# Editing a minibinder against an octanoyltransferase

The target, an octanoyltransferase from Alphaproteobacteria: MTRDRIEYFIDKQSISYPFAIKFMESKVDKIKSGLSKEFIWFLEHNEIYTAGTSARNEDLLDSKKFPIYQTNRGGQYTYHGPGQRIIYLMLDLKRRGYNIRRFINQLESWIIKSLKTIDIESHTNQDKIGIWVSKKGGPKLSEEKIASIGLRIRKGITFHGICLNVNPNLENYKGIKPCGFSSEETTSLEDIGIKISQKELDEVLINNFEKVFEAELLLTQTLS

The starting 81-residue minibinder: MDDFEEFDLDLSDIDLDELFEKYKEEFSKEFKKFLKKSKKVKVIIANNFIIFEDEEGDVIFDADVPKKFLEFLRKFLRKNQ

Here is the predicted structure of the unmutated complex.
Amino acid sequence: MTRDRIEYFIDKQSISYPFAIKFMESKVDKIKSGLSKEFIWFLEHNEIYTAGTSARNEDLLDSKKFPIYQTNRGGQYTYHGPGQRIIYLMLDLKRRGYNIRRFINQLESWIIKSLKTIDIESHTNQDKIGIWVSKKGGPKLSEEKIASIGLRIRKGITFHGICLNVNPNLENYKGIKPCGFSSEETTSLEDIGIKISQKELDEVLINNFEKVFEAELLLTQTLS
Amino acid sequence: MDDFEEFDLDLSDIDLDELFEKYKEEFSKEFKKFLKKSKKVKVIIANNFIIFEDEEGDVIFDADVPKKFLEFLRKFLRKNQ
Repeated sequence: MTRDRIEYFIDKQSISYPFAIKFMESKVDKIKSGLSKEFIWFLEHNEIYTAGTSARNEDLLDSKKFPIYQTNRGGQYTYHGPGQRIIYLMLDLKRRGYNIRRFINQLESWIIKSLKTIDIESHTNQDKIGIWVSKKGGPKLSEEKIASIGLRIRKGITFHGICLNVNPNLENYKGIKPCGFSSEETTSLEDIGIKISQKELDEVLINNFEKVFEAELLLTQTLS
Repeated sequence: MDDFEEFDLDLSDIDLDELFEKYKEEFSKEFKKFLKKSKKVKVIIANNFIIFEDEEGDVIFDADVPKKFLEFLRKFLRKNQ
């Protein structure tokens, strides 16, 4: 009965990265000050590379392919572009007992349960953050990353979030080295043969978020 | 349940410029900025992530950190406890 009520908005246009960062930082401040409810933003970006806090210069293999943004999220280099569902999470951890490790575990469970709902088995990896699926037709128990987690927390409020590969151009990952290996294998729903509409996928993600986080998600009519 | 270690680190006791010079390829500009503005941090190290939290509740969650760097950080943090 006392479920948290969290607003969400689904953007249907590709969003510029600088605009999204500015919006998230403003929303975090409003949530911190009590002027806004917690917020979840479903979107896609135009093609970019982003460098997180642990990004190394040697991990940028093609500096001229896409715009490159330095960011305050945790992690190394990553790619964003059409076909990648981004879910930015502006959530107050103090309302949830302020446990960062538990929050990360909840994010992992949310995505794993969402993928299970569409008949995809996925798992975490103790050495590499992310959501992984077994590589079809590959060597024994090889795996590919289908979703990435990148976070920043400011005064107990999260921002940044989750990227789930629906049908991006996976060749675009070749311009970066996003982990300690010279080539990290990535995949997508399309690459593993799954067809699902964006609307159906977003509904699965929303329903499973509500279950895992014991929250009610309220659709807003505009990005505010 | 992941294995992890927790450390409380007083950055006023540490020569950050010396540390960043020794490991200049491991510390991004944003990470250096975070550590330089902080006085005390809580550090949580697991097999697949690192968390830095300052007194103000600002947190960097960092994933996919090279194993060699994690091993260095564990040794460094144990020594400076």

In the starting model, the binder's fourth strand lay along the target strand carrying R152 and I153. Binder side chains covered the target's hydrophobic I100, I104 and I129, while polar groups met target Y98 and the loops around T53 and G75. Every structure and binding outcome described here was computed, not measured.

Each mutant was compared with the parent sequence, the best design up to that point. All edits refer to binder positions.

## The fourth strand and its surroundings

V59I improved predicted binding and entered the parent sequence. Valine, on the fourth strand, had touched target I100 and I153. Isoleucine gave up I100, kept its side-chain and backbone contacts with I153, and added a backbone hydrogen bond to target R152, while binder D58 formed a salt bridge with that arginine. The larger branched side chain may have settled the strand, although salt bridges to target K145 and D127 were lost.

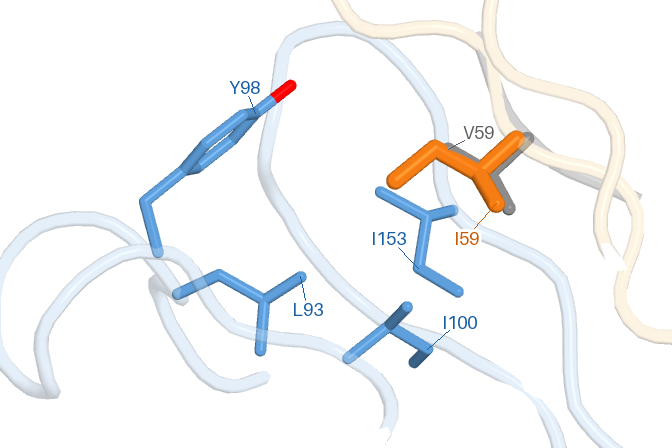
V59I near target L93, Y98, I100 and I153, with the old side chain gray, the new one orange and target residues blue. Dashes in these pictures mark polar contacts in a single prediction; a bond that most other predictions lack is treated as absent in the text.

E25S + A63N improved predicted binding, and both edits were kept. In one loop, E25 had only grazed target R56, whereas serine hydrogen-bonded to it through the backbone. In another, asparagine retained alanine's contact with target I129, and neighboring binder D64 gained a hydrogen bond to target Q76. Either edit could have been responsible.

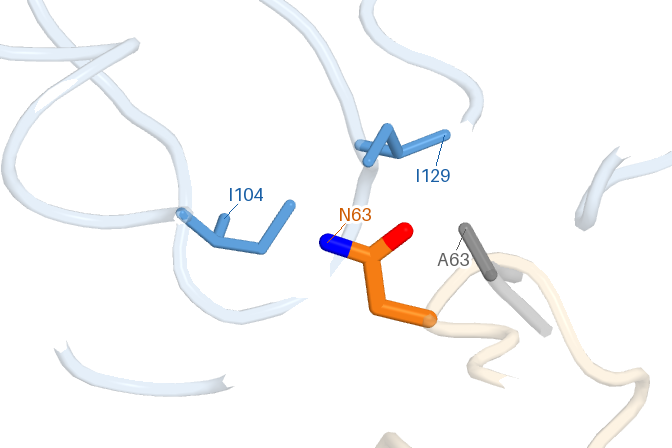
A63N with target I104 and I129.

With F49D + V65Y, predicted binding was greatly reduced, and the binder could no longer be placed reliably. F49, on the third strand, had rested against target R101, and loop residue V65 had brushed target S54. Aspartate offered a complementary charge but removed a broad aromatic surface, while tyrosine may have crowded the loop.

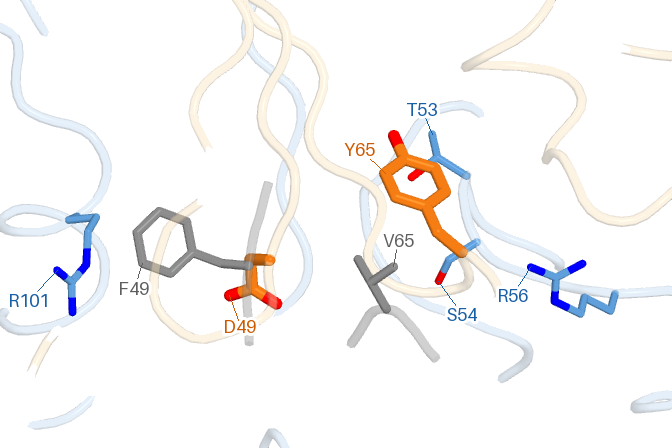
F49D + V65Y laid onto the parent's pose, with target T53, S54, R56 and R101.

Predicted binding was sharply reduced by I59V + F69M. Valine kept the backbone bonds and regained target I100. In the third helix, methionine lost phenylalanine's faint contact with target R56, and elsewhere binder G57 and F61 let go of target G156 and I100, respectively. These modest shifts did not readily explain so large a drop.

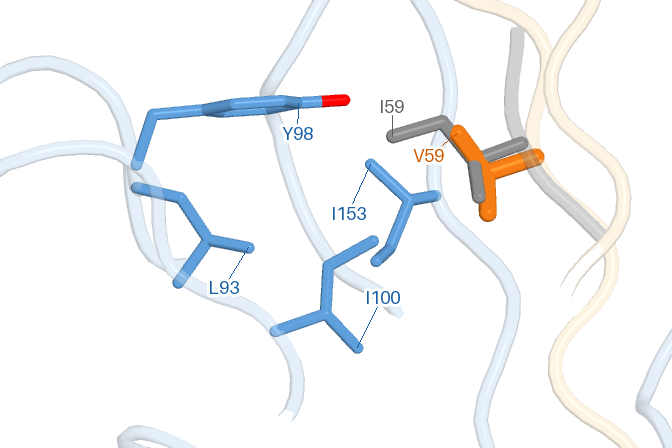
I59V with target L93, Y98, I100 and I153.

## The rim around target Y98 and R152

E53D, on the third strand, improved predicted binding and was carried forward. Glutamate had both hydrogen-bonded to target Y98 and leaned against it; aspartate kept just the hydrogen bond. Binder F4 also regained target R101. A shorter, less flexible acid may have made the same bond more economically.

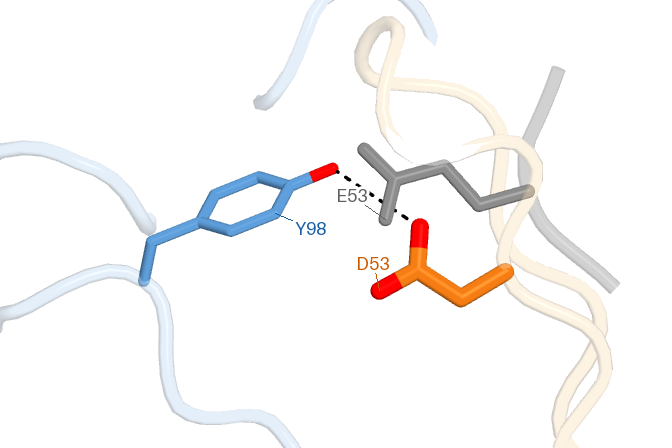
E53D with target Y98.

E56V greatly reduced predicted binding, leaving no dependable model of the complex. The glutamate, in the loop before the fourth strand, had only skimmed target Y98 in the parent, so lost contacts explained little. A hydrophobic, branched residue may have suited this loop poorly.

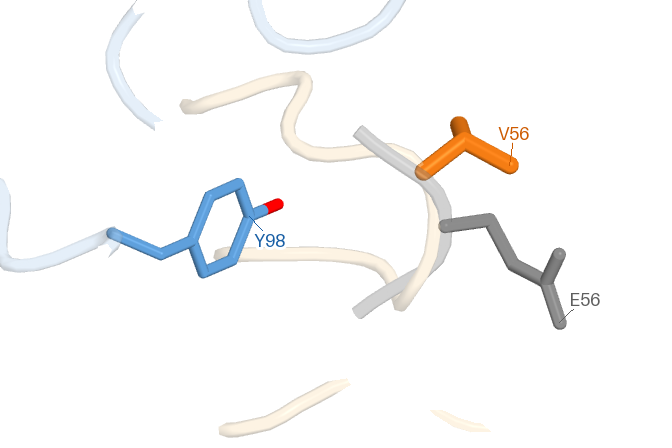
E56V laid onto the parent's pose, with target Y98.

F34L left predicted binding essentially unchanged and was not adopted. In the second helix, phenylalanine had hardly reached target R152, and leucine made no lasting contact. The ring apparently contributed little to the interface.

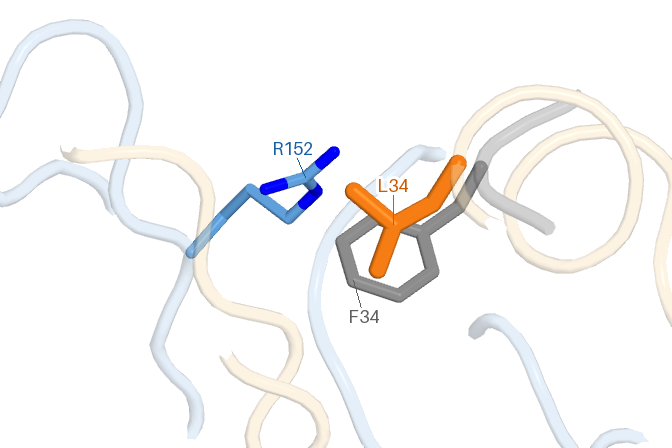
F34L with target R152.

For E30V + F61E, predicted binding was strongly reduced, with no convincing placement. E30, in the second helix, had touched target N72 and formed a salt bridge with target R152, which valine could not do. F61, on the fourth strand, had covered target I104 and I129, an unfavorable setting for a charged glutamate. Either change could have been costly.

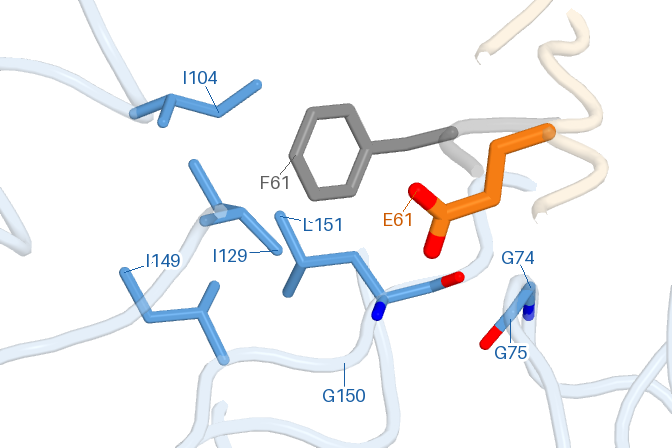
F61E laid onto the parent's pose, with target residues including I104, I129, I149 and L151.

E56S greatly reduced predicted binding, and the binder's position became uncertain. Since a small polar residue fared as badly as valine, hydrophobicity alone could not be the explanation. Both edits removed a negative charge, which may have mattered near this basic stretch of the target: in the starting model, E56 had paired with target K155.

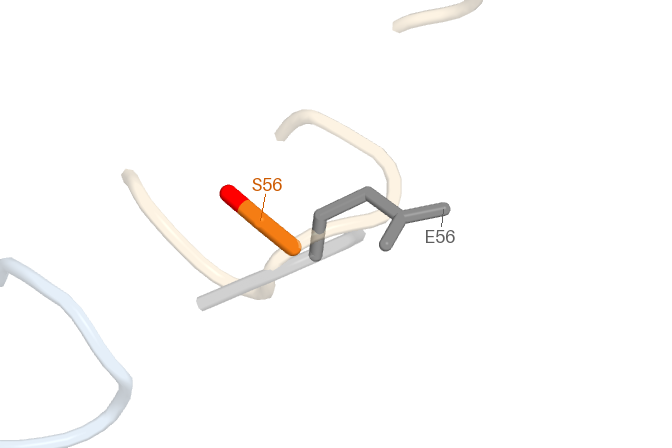
E56S laid onto the parent's pose, with no target residue close enough to be drawn.

## Both ends of the fourth strand

D62E + N63Q improved predicted binding, and this mutant became the parent sequence. At the strand's end, glutamate preserved aspartate's hydrogen bonds to target T53, S54 and the G75 backbone, though it no longer nestled against target G74 and G75. Glutamine stayed against target I129 and added a hydrogen bond to the target I149 backbone. The extra reach plausibly helped, but neither edit was tested alone.

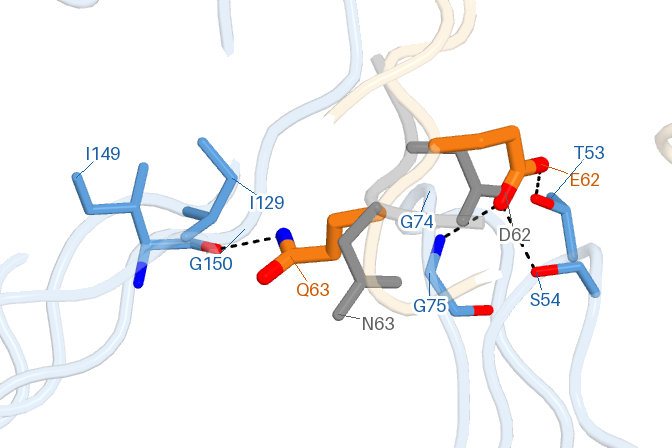
D62E + N63Q with target residues including T53, S54, G75, I129 and I149.

G57I + I59V reduced predicted binding severely, and no trustworthy complex emerged. The backbone of G57, in the loop entering the strand, had hydrogen-bonded to target Y98, K155 and G156, while I59 had lain against target Y98 and I153. Glycine allows backbone angles that isoleucine resists, making it a likely suspect, though this pair could not establish that.

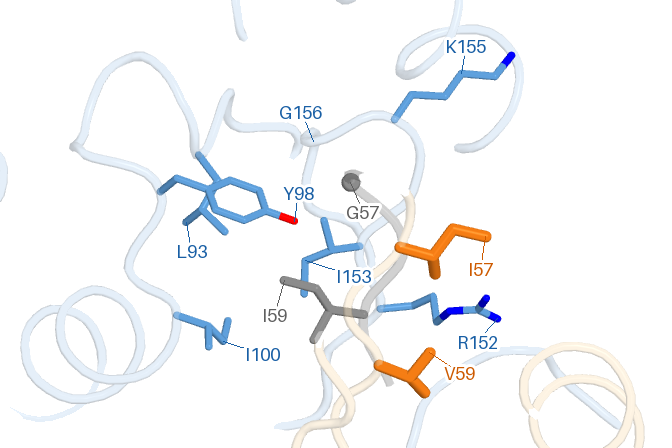
G57I + I59V laid onto the parent's pose, with target residues including Y98, I153, K155 and G156.

Predicted binding was reduced with E30Q + F61I. Neutral glutamine lost the salt bridges to target R152 and R154 and only grazed target T53 and N72. Isoleucine contacted target I100 and L151 in place of I104 and I129. The loss was milder than with E30V + F61E, perhaps because each position kept its polar or hydrophobic character.

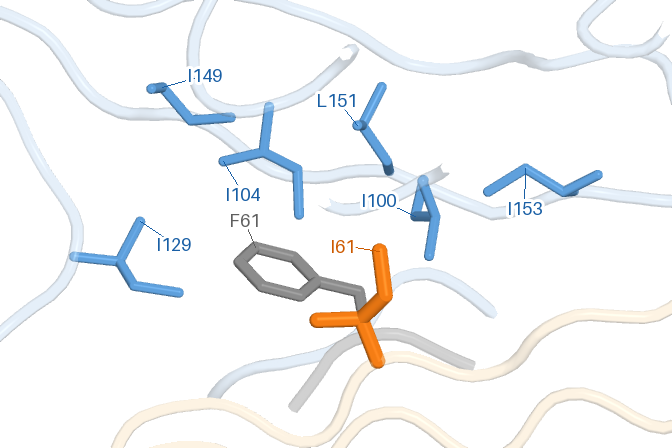
F61I with target residues including I100, I104, I129 and L151.

I59V alone left predicted binding about unchanged, so isoleucine stayed. Valine traded target Y98 for I100 and kept the backbone bonds to target R152 and I153. Isoleucine's early advantage therefore seemed to depend on the surrounding sequence. The result also cast suspicion on F69M and G57I in the earlier pairs, although F69M had been tried in a different parent.

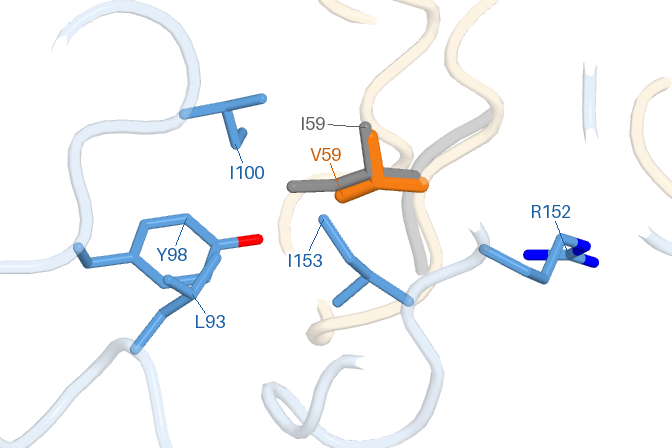
I59V with target L93, Y98, I100, R152 and I153.

D53E + D58G greatly reduced predicted binding and left the docking unresolved. D53 had hydrogen-bonded to target Y98, and loop residue D58 had formed a salt bridge with target R152. Earlier parents had accommodated glutamate at 53, so losing the charge at 58, or loosening the loop with glycine, was the likelier cause.

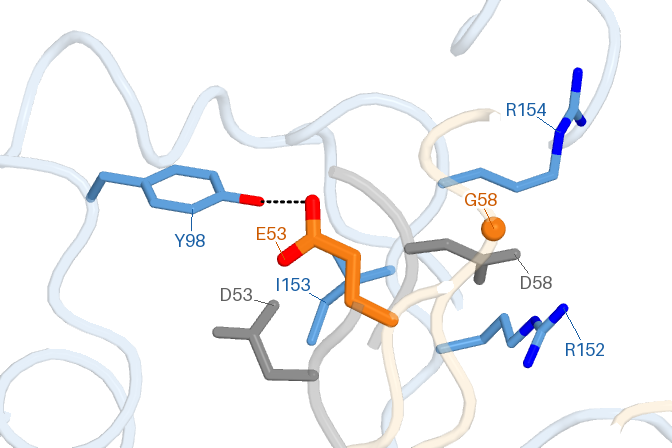
D53E + D58G with target Y98, R152, I153 and R154.

## Loops and periphery

Predicted binding was effectively unchanged by Y23F + F34Y, and neither edit was kept. Loop position 23 made no persistent target contact with either ring, and tyrosine at 34 remained as marginal to target R152 as phenylalanine. Moving a hydroxyl between these peripheral sites seemed to matter little.

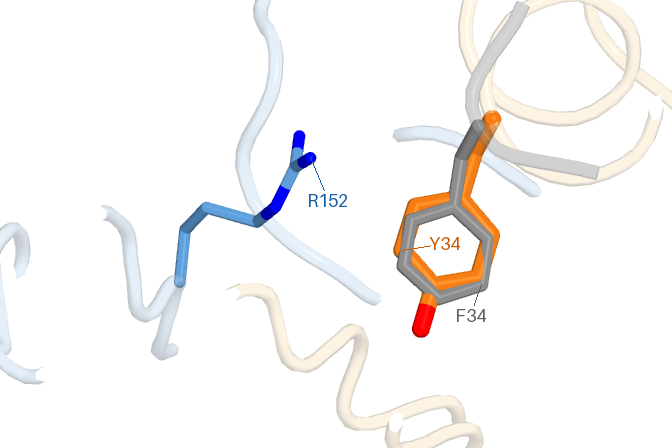
F34Y with target R152.

G57I alone reduced predicted binding drastically, with no credible binding arrangement. This edit was thus enough to account for the outcome of G57I + I59V. A bulky side chain probably distorted or crowded the loop whose backbone had bonded to target Y98, K155 and G156.

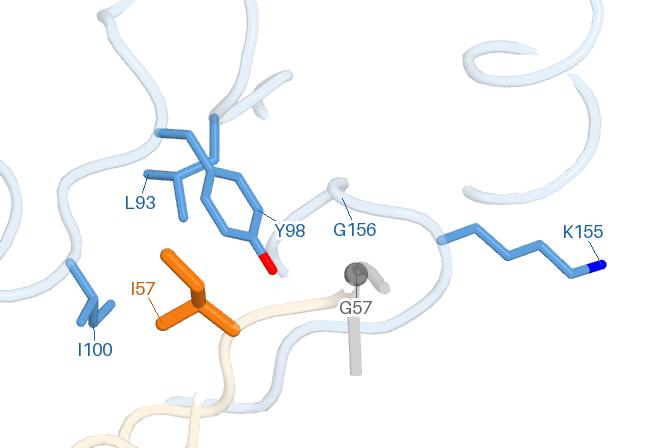
G57I laid onto the parent's pose, with target L93, Y98, I100, K155 and G156.

F4Y + E26Y, both in loops, reduced predicted binding. Tyrosine at 4 still lay against target R101, but tyrosine at 26 lost glutamate's contact with target R56. Backbone hydrogen bonds from binder S28 to target T53 and from binder E62 to target G75 also disappeared. Removing an acid beside an arginine was a plausible cause, though it was not isolated.

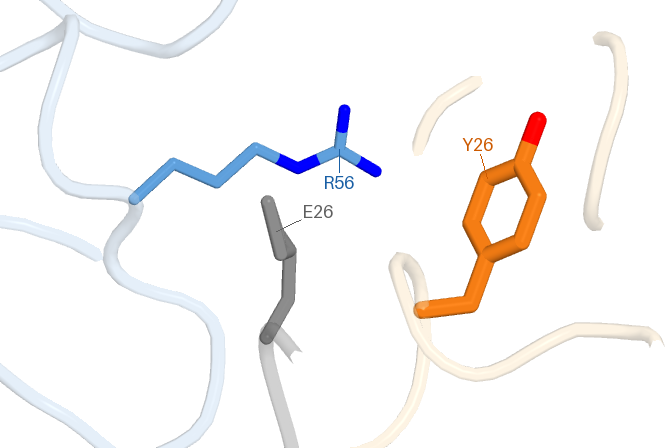
E26Y with target R56, the old binder laid onto the new pose.

## What this target wants from a binder

The best design came from D62E + N63Q and differed from the start by E25S + E53D + V59I + D62E + A63Q. Its predicted binding was greatly improved, and its interface was modelled with confidence.

Its sequence: MDDFEEFDLDLSDIDLDELFEKYKSEFSKEFKKFLKKSKKVKVIIANNFIIFDDEEGDIIFEQDVPKKFLEFLRKFLRKNQ

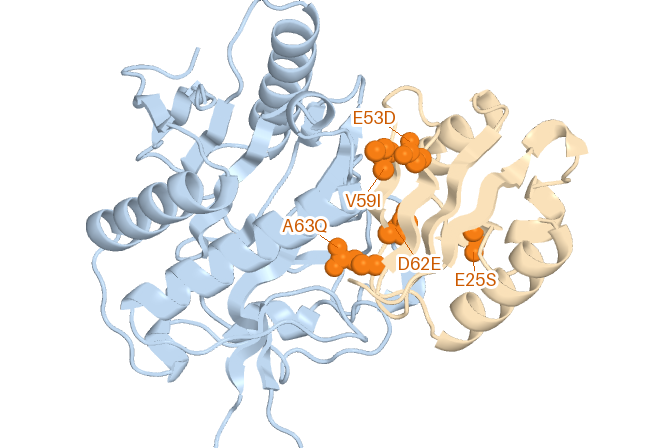
The whole final complex, with the target pale blue, the binder pale orange and side chains that differ from the start as orange spheres.

The predictions favored a binder strand bonded through its backbone to target R152 and I153, with isoleucine or valine at 59 and glycine at 57 leading into it. They favored aspartate at 53 for target Y98 and glutamate at 56. Together, glutamate at 62 and glutamine at 63 suited the polar groups of target T53, S54, G75 and I149.

Paired edits suggested, less firmly, keeping phenylalanine at 61 over target I104 and I129, phenylalanine at 49 against target R101, and acids at 26, 30 and 58 near the target's arginines. Positions 23 and 34 tolerated the conservative changes tried. The changes to avoid were bulk at 57, loss of the acid at 56 and, more tentatively, charge in place of the interface phenylalanines or neutral residues facing target R152.